# Mutating a nanobody against a Legionella HEPN domain-containing protein

The target was a HEPN domain-containing protein from Legionella, possibly a single domain of it: MKNQKKGRGFHMDRRYLSPLELLGIATQHAYTADYMLQQIANGMYRGGETIAVFSPITSLMYVAFQLTFKAYCLHDHRPIKEYKNLMELVELNSHLGLSSNDIFLLKTLSRQQVFNKGVDYDLWENQQQLHVFCEEIISLYERVQSMMPLELQSDYQE

The starting binder was this nanobody, numbered sequentially rather than by an antibody scheme: QVQLVESGGGLVQAGGSLRLSCTASGYAVSSFGMAWYRQAPGKERELVAAIYRNGSIDYADSVKGRFTISRDNTKNTVSLQMDSLKPEDTAVYYCNAQRISPDNPLGLIFWGQGTQVTVSS

This is the structural model for those sequences.
Amino acid sequence: MKNQKKGRGFHMDRRYLSPLELLGIATQHAYTADYMLQQIANGMYRGGETIAVFSPITSLMYVAFQLTFKAYCLHDHRPIKEYKNLMELVELNSHLGLSSNDIFLLKTLSRQQVFNKGVDYDLWENQQQLHVFCEEIISLYERVQSMMPLELQSDYQE
Amino acid sequence: QVQLVESGGGLVQAGGSLRLSCTASGYAVSSFGMAWYRQAPGKERELVAAIYRNGSIDYADSVKGRFTISRDNTKNTVSLQMDSLKPEDTAVYYCNAQRISPDNPLGLIFWGQGTQVTVSS
């Protein structure tokens, strides 16, 4: 019924996650990314591999955005039965009024996730640039949370 | 305990200026999104200006070019300089702070008590 995929000779039933469940998972991912970024800023993480530590942060934020935009679509009575990547979900949420700069940030985040080599070192030559990007992405996520449809917000008020 | 305390409201003639200040205690303003909202009688609360953690700024269209939001991390304050005030700017102005919550997708949101701004013609 809910699980439409088959893989490697096994069938796994999946229940659909509600918009509320998706948002709960999303906010935990974003909280964790923000916590990791704060540890880097506080000097708790040192050494020559500092640029590489941002890969988990961008991965967590990719999931946070993906689940949040999916929840917003599902609440707007647009059921999504197949996997959609982040930029497909952004397009489905075009009515949120994201700026062209916001879209650029999300495209950059999506490029990092799809590029299997982790951090794109050609784009991020130093720790400060990548730090700024992570701050911008987390700040954008806060703005996206504030765009939550009012009808969905009422479910949390109960 | 996080507290936001607004100050600087009052009565001013149209064309005048006011500077609102919001002082935070219990956390650093640099770690959160900070904003000013306002609510006129009979109207819904609306965003006036926001300054995000990364320093980017948004303004409502009705205040662009007249209002300036700023953040002073040393004094742990966020300010709203309001110039060229109009009677339509009359409202209670609220300081707002927001951060990502592990438990609530609406975020962890803090509000000040509000400060009245009245612009007379």

Every structure and every change in binding here came from a computational model, and none was measured.

## Trial 1: P105F

We begin in the binder's CDR3, with P105F. The proline lay against target L23, T27 and Y156, and its backbone hydrogen-bonded to Q145. Against the running best, our starting design, the mutation was predicted to leave a far poorer binder. No reliable pose emerged, so we can only infer that the aromatic ring was too large. Proline stayed.

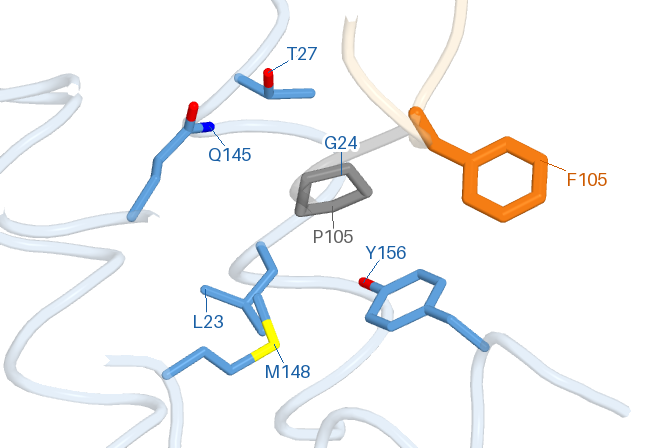
P105F laid onto the earlier pose, with the old side chain gray, the new one orange, and target residues including L23, T27 and Y156 blue. Each close-up shows one of several predicted models, with close polar atoms joined by dashes; a bond that most other predictions lack is treated as absent in the text.

## Trial 2: S101N

S101N changed a CDR3 serine whose backbone hydrogen-bonded to target T27. The binder carrying it roughly matched the running best in predicted binding. Asparagine made the same bond, presumably because a backbone contact asks little of the side chain. Serine was retained.

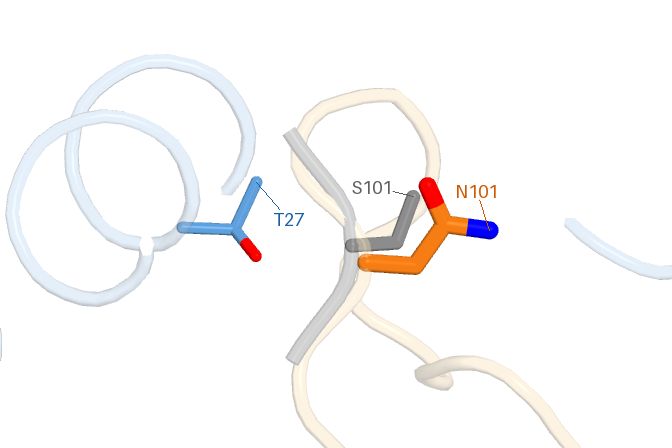
S101N beside target T27.

## Trial 3: N54R

Over in CDR2, N54R replaced an asparagine resting on target E135. This seemed to leave predicted affinity about intact. Arginine reached both E135 and E136 on the target but formed no salt bridge, which may be why the opposite charges brought no gain. It was not kept.

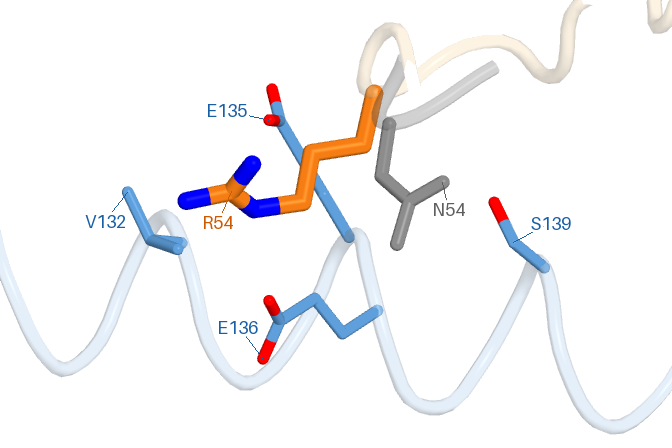
N54R near target E135 and E136.

## Trial 4: G33E

Next came G33E, at a CDR1 glycine with no steady target contact. This binder was predicted to bind more weakly than the running best. The glutamate pressed against target E142, and the negative charges probably repelled each other. Glycine stayed.

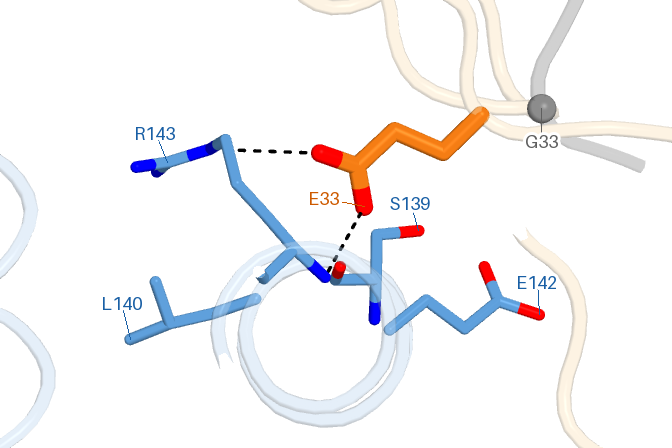
G33E with target S139, E142 and R143.

## Trial 5: P105G

P105G removed the CDR3 ring that touched target L23, T27 and Y156. The computed outcome for binding was essentially no change. Glycine lost that packing, but its backbone kept the bond to target Q145 and added one to Y156, perhaps in compensation. The running best kept proline.

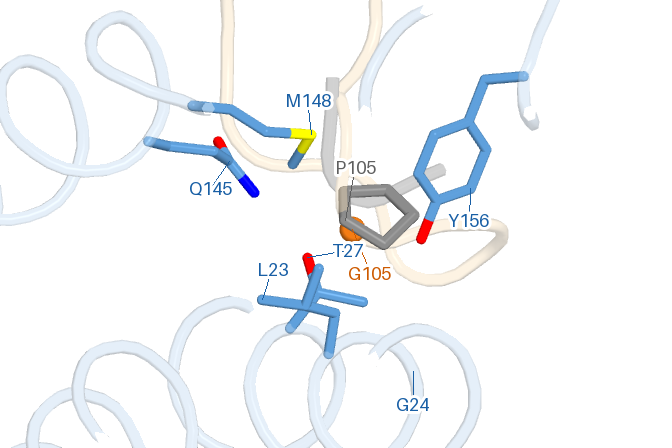
P105G among target L23, T27, Q145 and Y156.

## Trial 6: I100L, S101Y and P105K

I100L, S101Y and P105K arrived together in CDR3. I100 had nestled among target A30, Y31, Y141 and E142, S101 had bonded to target T27, and P105 had sat by target L23 and Y156. In simulations of the complex, the variant was predicted to bind far less favorably than the running best, and it was dropped. It could not be placed with confidence. A long lysine at 105 is one suspect, but we cannot separate the mutations.

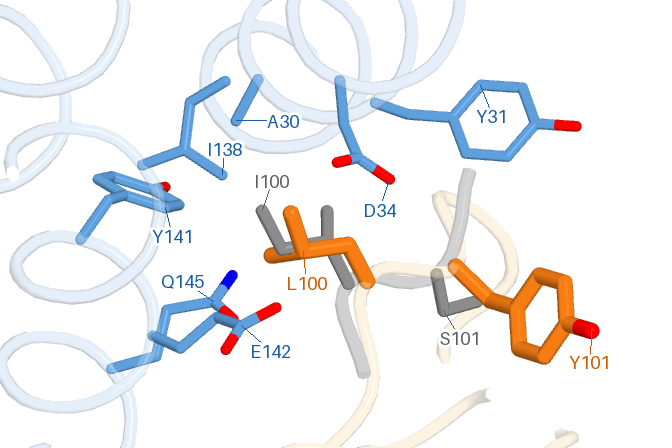
I100L and S101Y with target A30, Y31, Y141 and E142.

## Trial 7: P105D

P105D put an acid where the CDR3 proline met target L23, T27 and Y156. Against the running best, it was predicted to make a much poorer binder, and it was discarded. Again there was no trustworthy pose. Burying a charge in a snug, partly hydrophobic site would plausibly be costly.

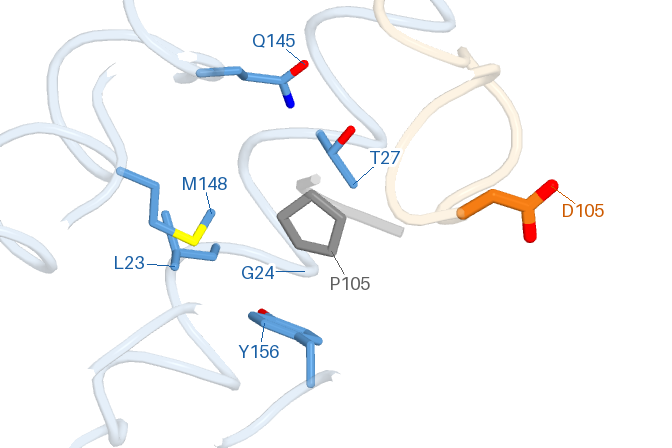
P105D laid onto the earlier pose, near target L23, T27 and Y156.

## Trial 8: N54Y, P102R and L106G

This trial combined N54Y in CDR2 with P102R and L106G in CDR3. N54 had touched target E135, P102 target Y31, and L106 target M148, Q153 and Y156. The resulting binder outperformed the running best in predicted binding, and all three mutations were carried forward.

Y54 hydrogen-bonded to target D34 while lying against L37 and E135. R102 kept the contact with target Y31 and added a backbone bond to Q28, whereas G106 only grazed target Q145 and M148. Binder Q98 also gained a bond to the backbone of target E142. The new bonds may have outweighed the lost leucine packing, though no mutation can take the credit alone.

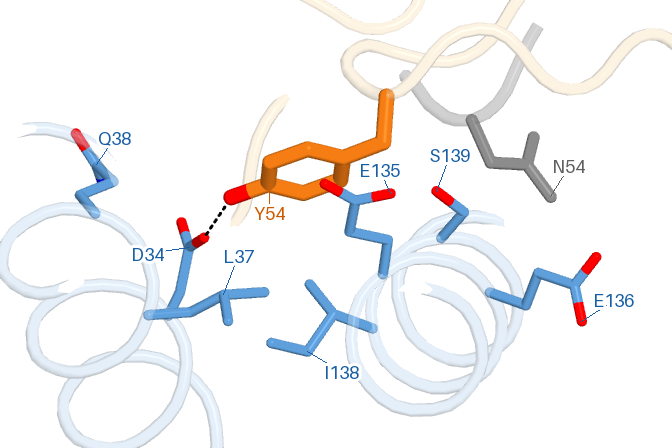
N54Y with target D34, L37 and E135.

## Trial 9: D103T

D103T altered a CDR3 aspartate that only brushed target Q28. Predicted affinity seemed about level with the running best. Threonine just skimmed target T27, suggesting that neither side chain had much to do. Aspartate remained.

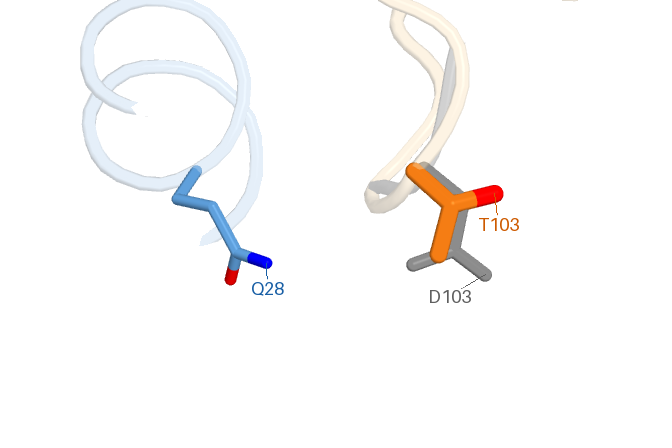
D103T beside target Q28.

## Trial 10: P105V

P105V was evaluated next, replacing the proline that contacted target L23, T27, Q145 and Y156. This binder was expected to bind more weakly than the running best and was set aside. Valine rested on target L23 and G24 without the bond to Q145, and binder S101 lost its bond to target T27. The branched side chain probably displaced the loop, so being hydrophobic was not enough.

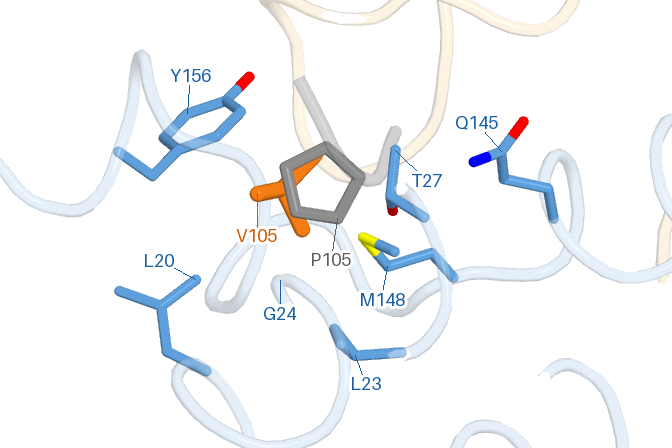
P105V among target L23, G24, T27 and Q145.

## Trial 11: Y54I and P105A

Two changes were made, Y54I and P105A. The CDR2 tyrosine had engaged target D34, L37 and E135, and the CDR3 proline target L23, T27, Q145 and Y156. The predicted outcome for binding was a large decline, and neither was kept.

I54 held only target E135. A105 still touched target L23 and Y156, with backbone bonds to T27 and Q145. Elsewhere, binder S101 lost its bond to target T27, binder L47 met target R143, and binder D58 bonded to target S99 while approaching the like-charged D102. Losing the tyrosine's contacts is a plausible cause, but neither mutation was tested alone.

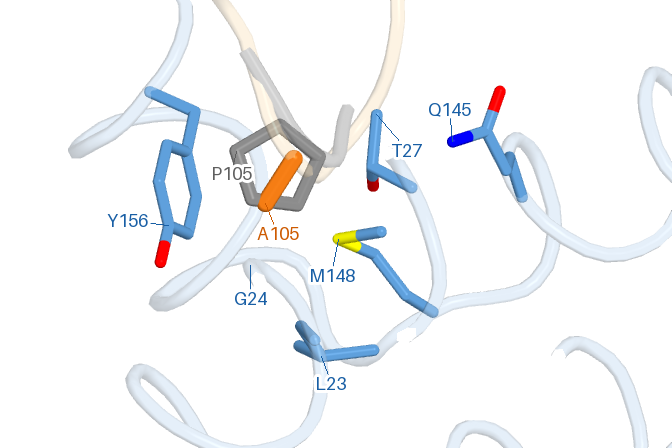
P105A with target L23, T27, Q145 and Y156.

## Trial 12: G33A and Y52S

G33A in CDR1 was paired with Y52S in CDR2. G33 had no stable partner, while Y52 lay on target S139 and R143 and hydrogen-bonded to the latter. In simulations, this variant was predicted to bind more favorably than the running best, and it took that design's place.

A33 touched target E142 without the charge that glutamate had brought, and S52 hydrogen-bonded to target S139. The binder's framework joined in, with Y37 reaching target R143 and S146, and L47 reaching target M147. Binder Q98 lost its bond to target E142, and S101 and P105 lost contacts with target T27. Perhaps removing the bulky ring let the nanobody settle differently, although the gain belongs to the pair.

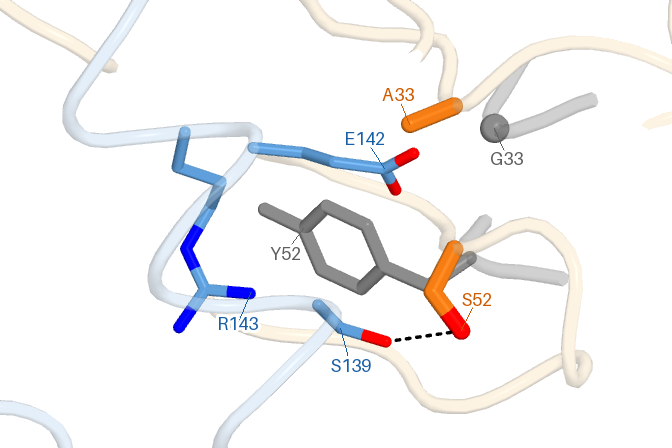
Y52S and G33A with target S139, E142 and R143.

## Trial 13: R53L

R53L replaced the CDR2 arginine that formed salt bridges with target D34 and E142. Against the running best, binding was predicted to be about unchanged. Leucine hardly reached target E142, and binder D58 and I100 lost hydrogen bonds, while binder Y54 gained packing on target D34. These contacts do not readily explain the tolerance. Arginine stayed.

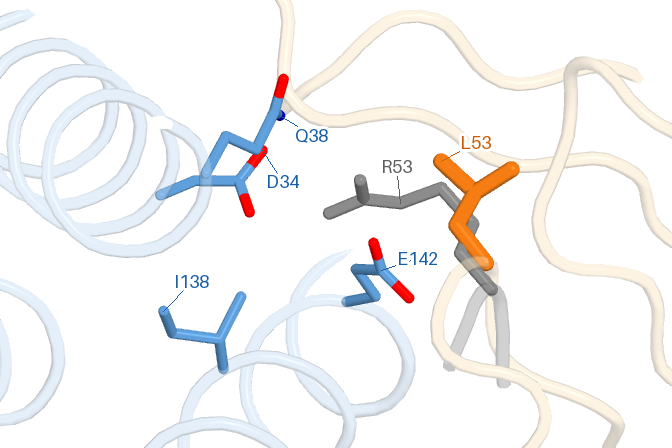
R53L near target D34 and E142.

## Trial 14: Y59D, G106D and G107I

Here Y59D in CDR2 accompanied G106D and G107I in CDR3. Y59 had grazed target S99, G106 by now had a backbone bond to target T27, and G107 had brushed target T27 and Q145. This binder underperformed the running best in modelled binding and was dropped.

D59 remained marginal, D106 lost the backbone bond, and I107 leaned on target Q145. Binder Q98 traded its bond to target Q145 for bonds to E142 and S146, and binder D58 and P105 lost contacts. An acid near hydrophobic target residues, or a loop stiffened by losing its glycines, could have been responsible.

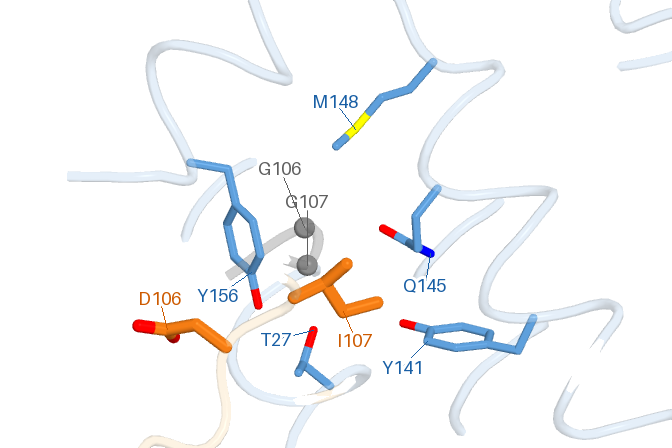
G107I and G106D with target T27, Q145, M148 and Y156.

## Trial 15: R53F

R53F put an aromatic ring in place of the arginine bridging target D34 and E142. It seemed to leave computed affinity much as it was. Phenylalanine lay on target Q38, and binder R99 took up a salt bridge with target D34, which may have offset the loss. The running best stood.

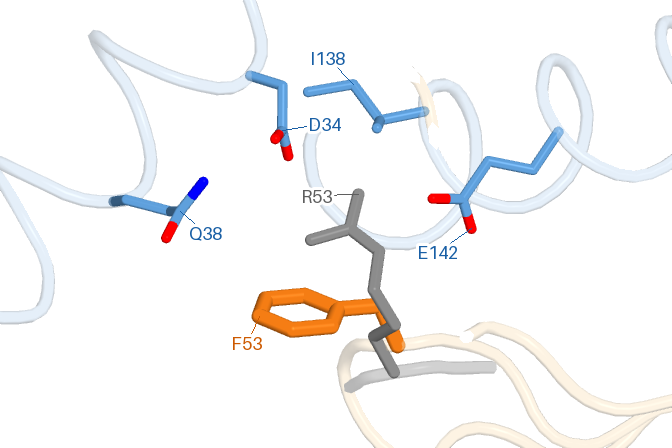
R53F with target D34, Q38 and E142.

## Trial 16: G106V

G106V added a side chain to the CDR3 glycine whose backbone bonded to target T27. This binder was predicted to bind more strongly than the running best, and the mutation was kept. Valine gave up that bond but settled against target M148 and Y156, which the original leucine had also touched. Binder Q98 gained a bond to target S146, while binder P105 and W111 lost some packing. Covering the hydrophobic patch again was the likely benefit.

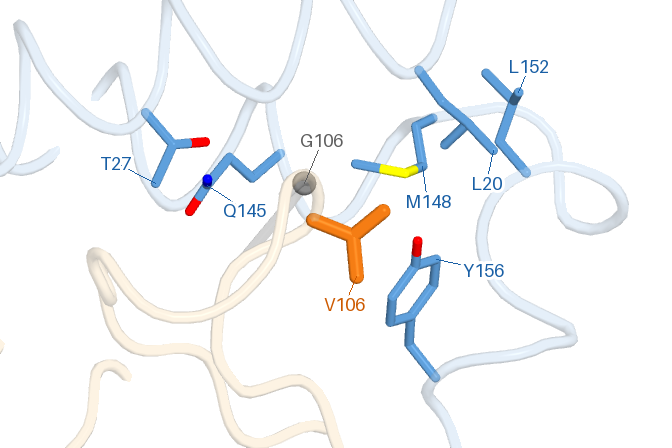
G106V with target T27, M148 and Y156.

## G33A, Y52S, N54Y, P102R and L106V together

The overall best came from trial 16 and was predicted to bind far better than the start: QVQLVESGGGLVQAGGSLRLSCTASGYAVSSFAMAWYRQAPGKERELVAAISRYGSIDYADSVKGRFTISRDNTKNTVSLQMDSLKPEDTAVYYCNAQRISRDNPVGLIFWGQGTQVTVSS

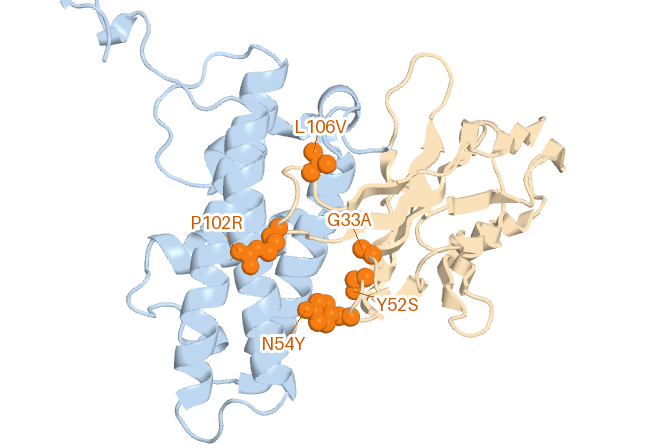
The whole final complex, with the target pale blue, the binder pale orange and the mutated side chains as orange spheres.

So what does this target want? The predictions favored a CDR3 that laid hydrophobic side chains on a mostly helical surface: I100 among target A30, Y31 and Y141, compact P105 on target L23 and Y156, and V106 on target M148 and Y156. Hydrogen bonds accompanied them, from binder Q98 to target Q145 and S146, and from the backbone of binder R102 to target Q28.

In the other loops, they favored a small neutral residue at 33, a small polar one at 52, and a tyrosine at 54 able to reach target D34 and L37, although each was gained in combination. Binder R53 made salt bridges yet proved replaceable. Framework Y37 and L47 extended the interface over target M147.

The predictions argued against an acid at 33, facing target E142, and against bulky, branched or charged residues at 105, where glycine was the only single replacement tried that matched proline.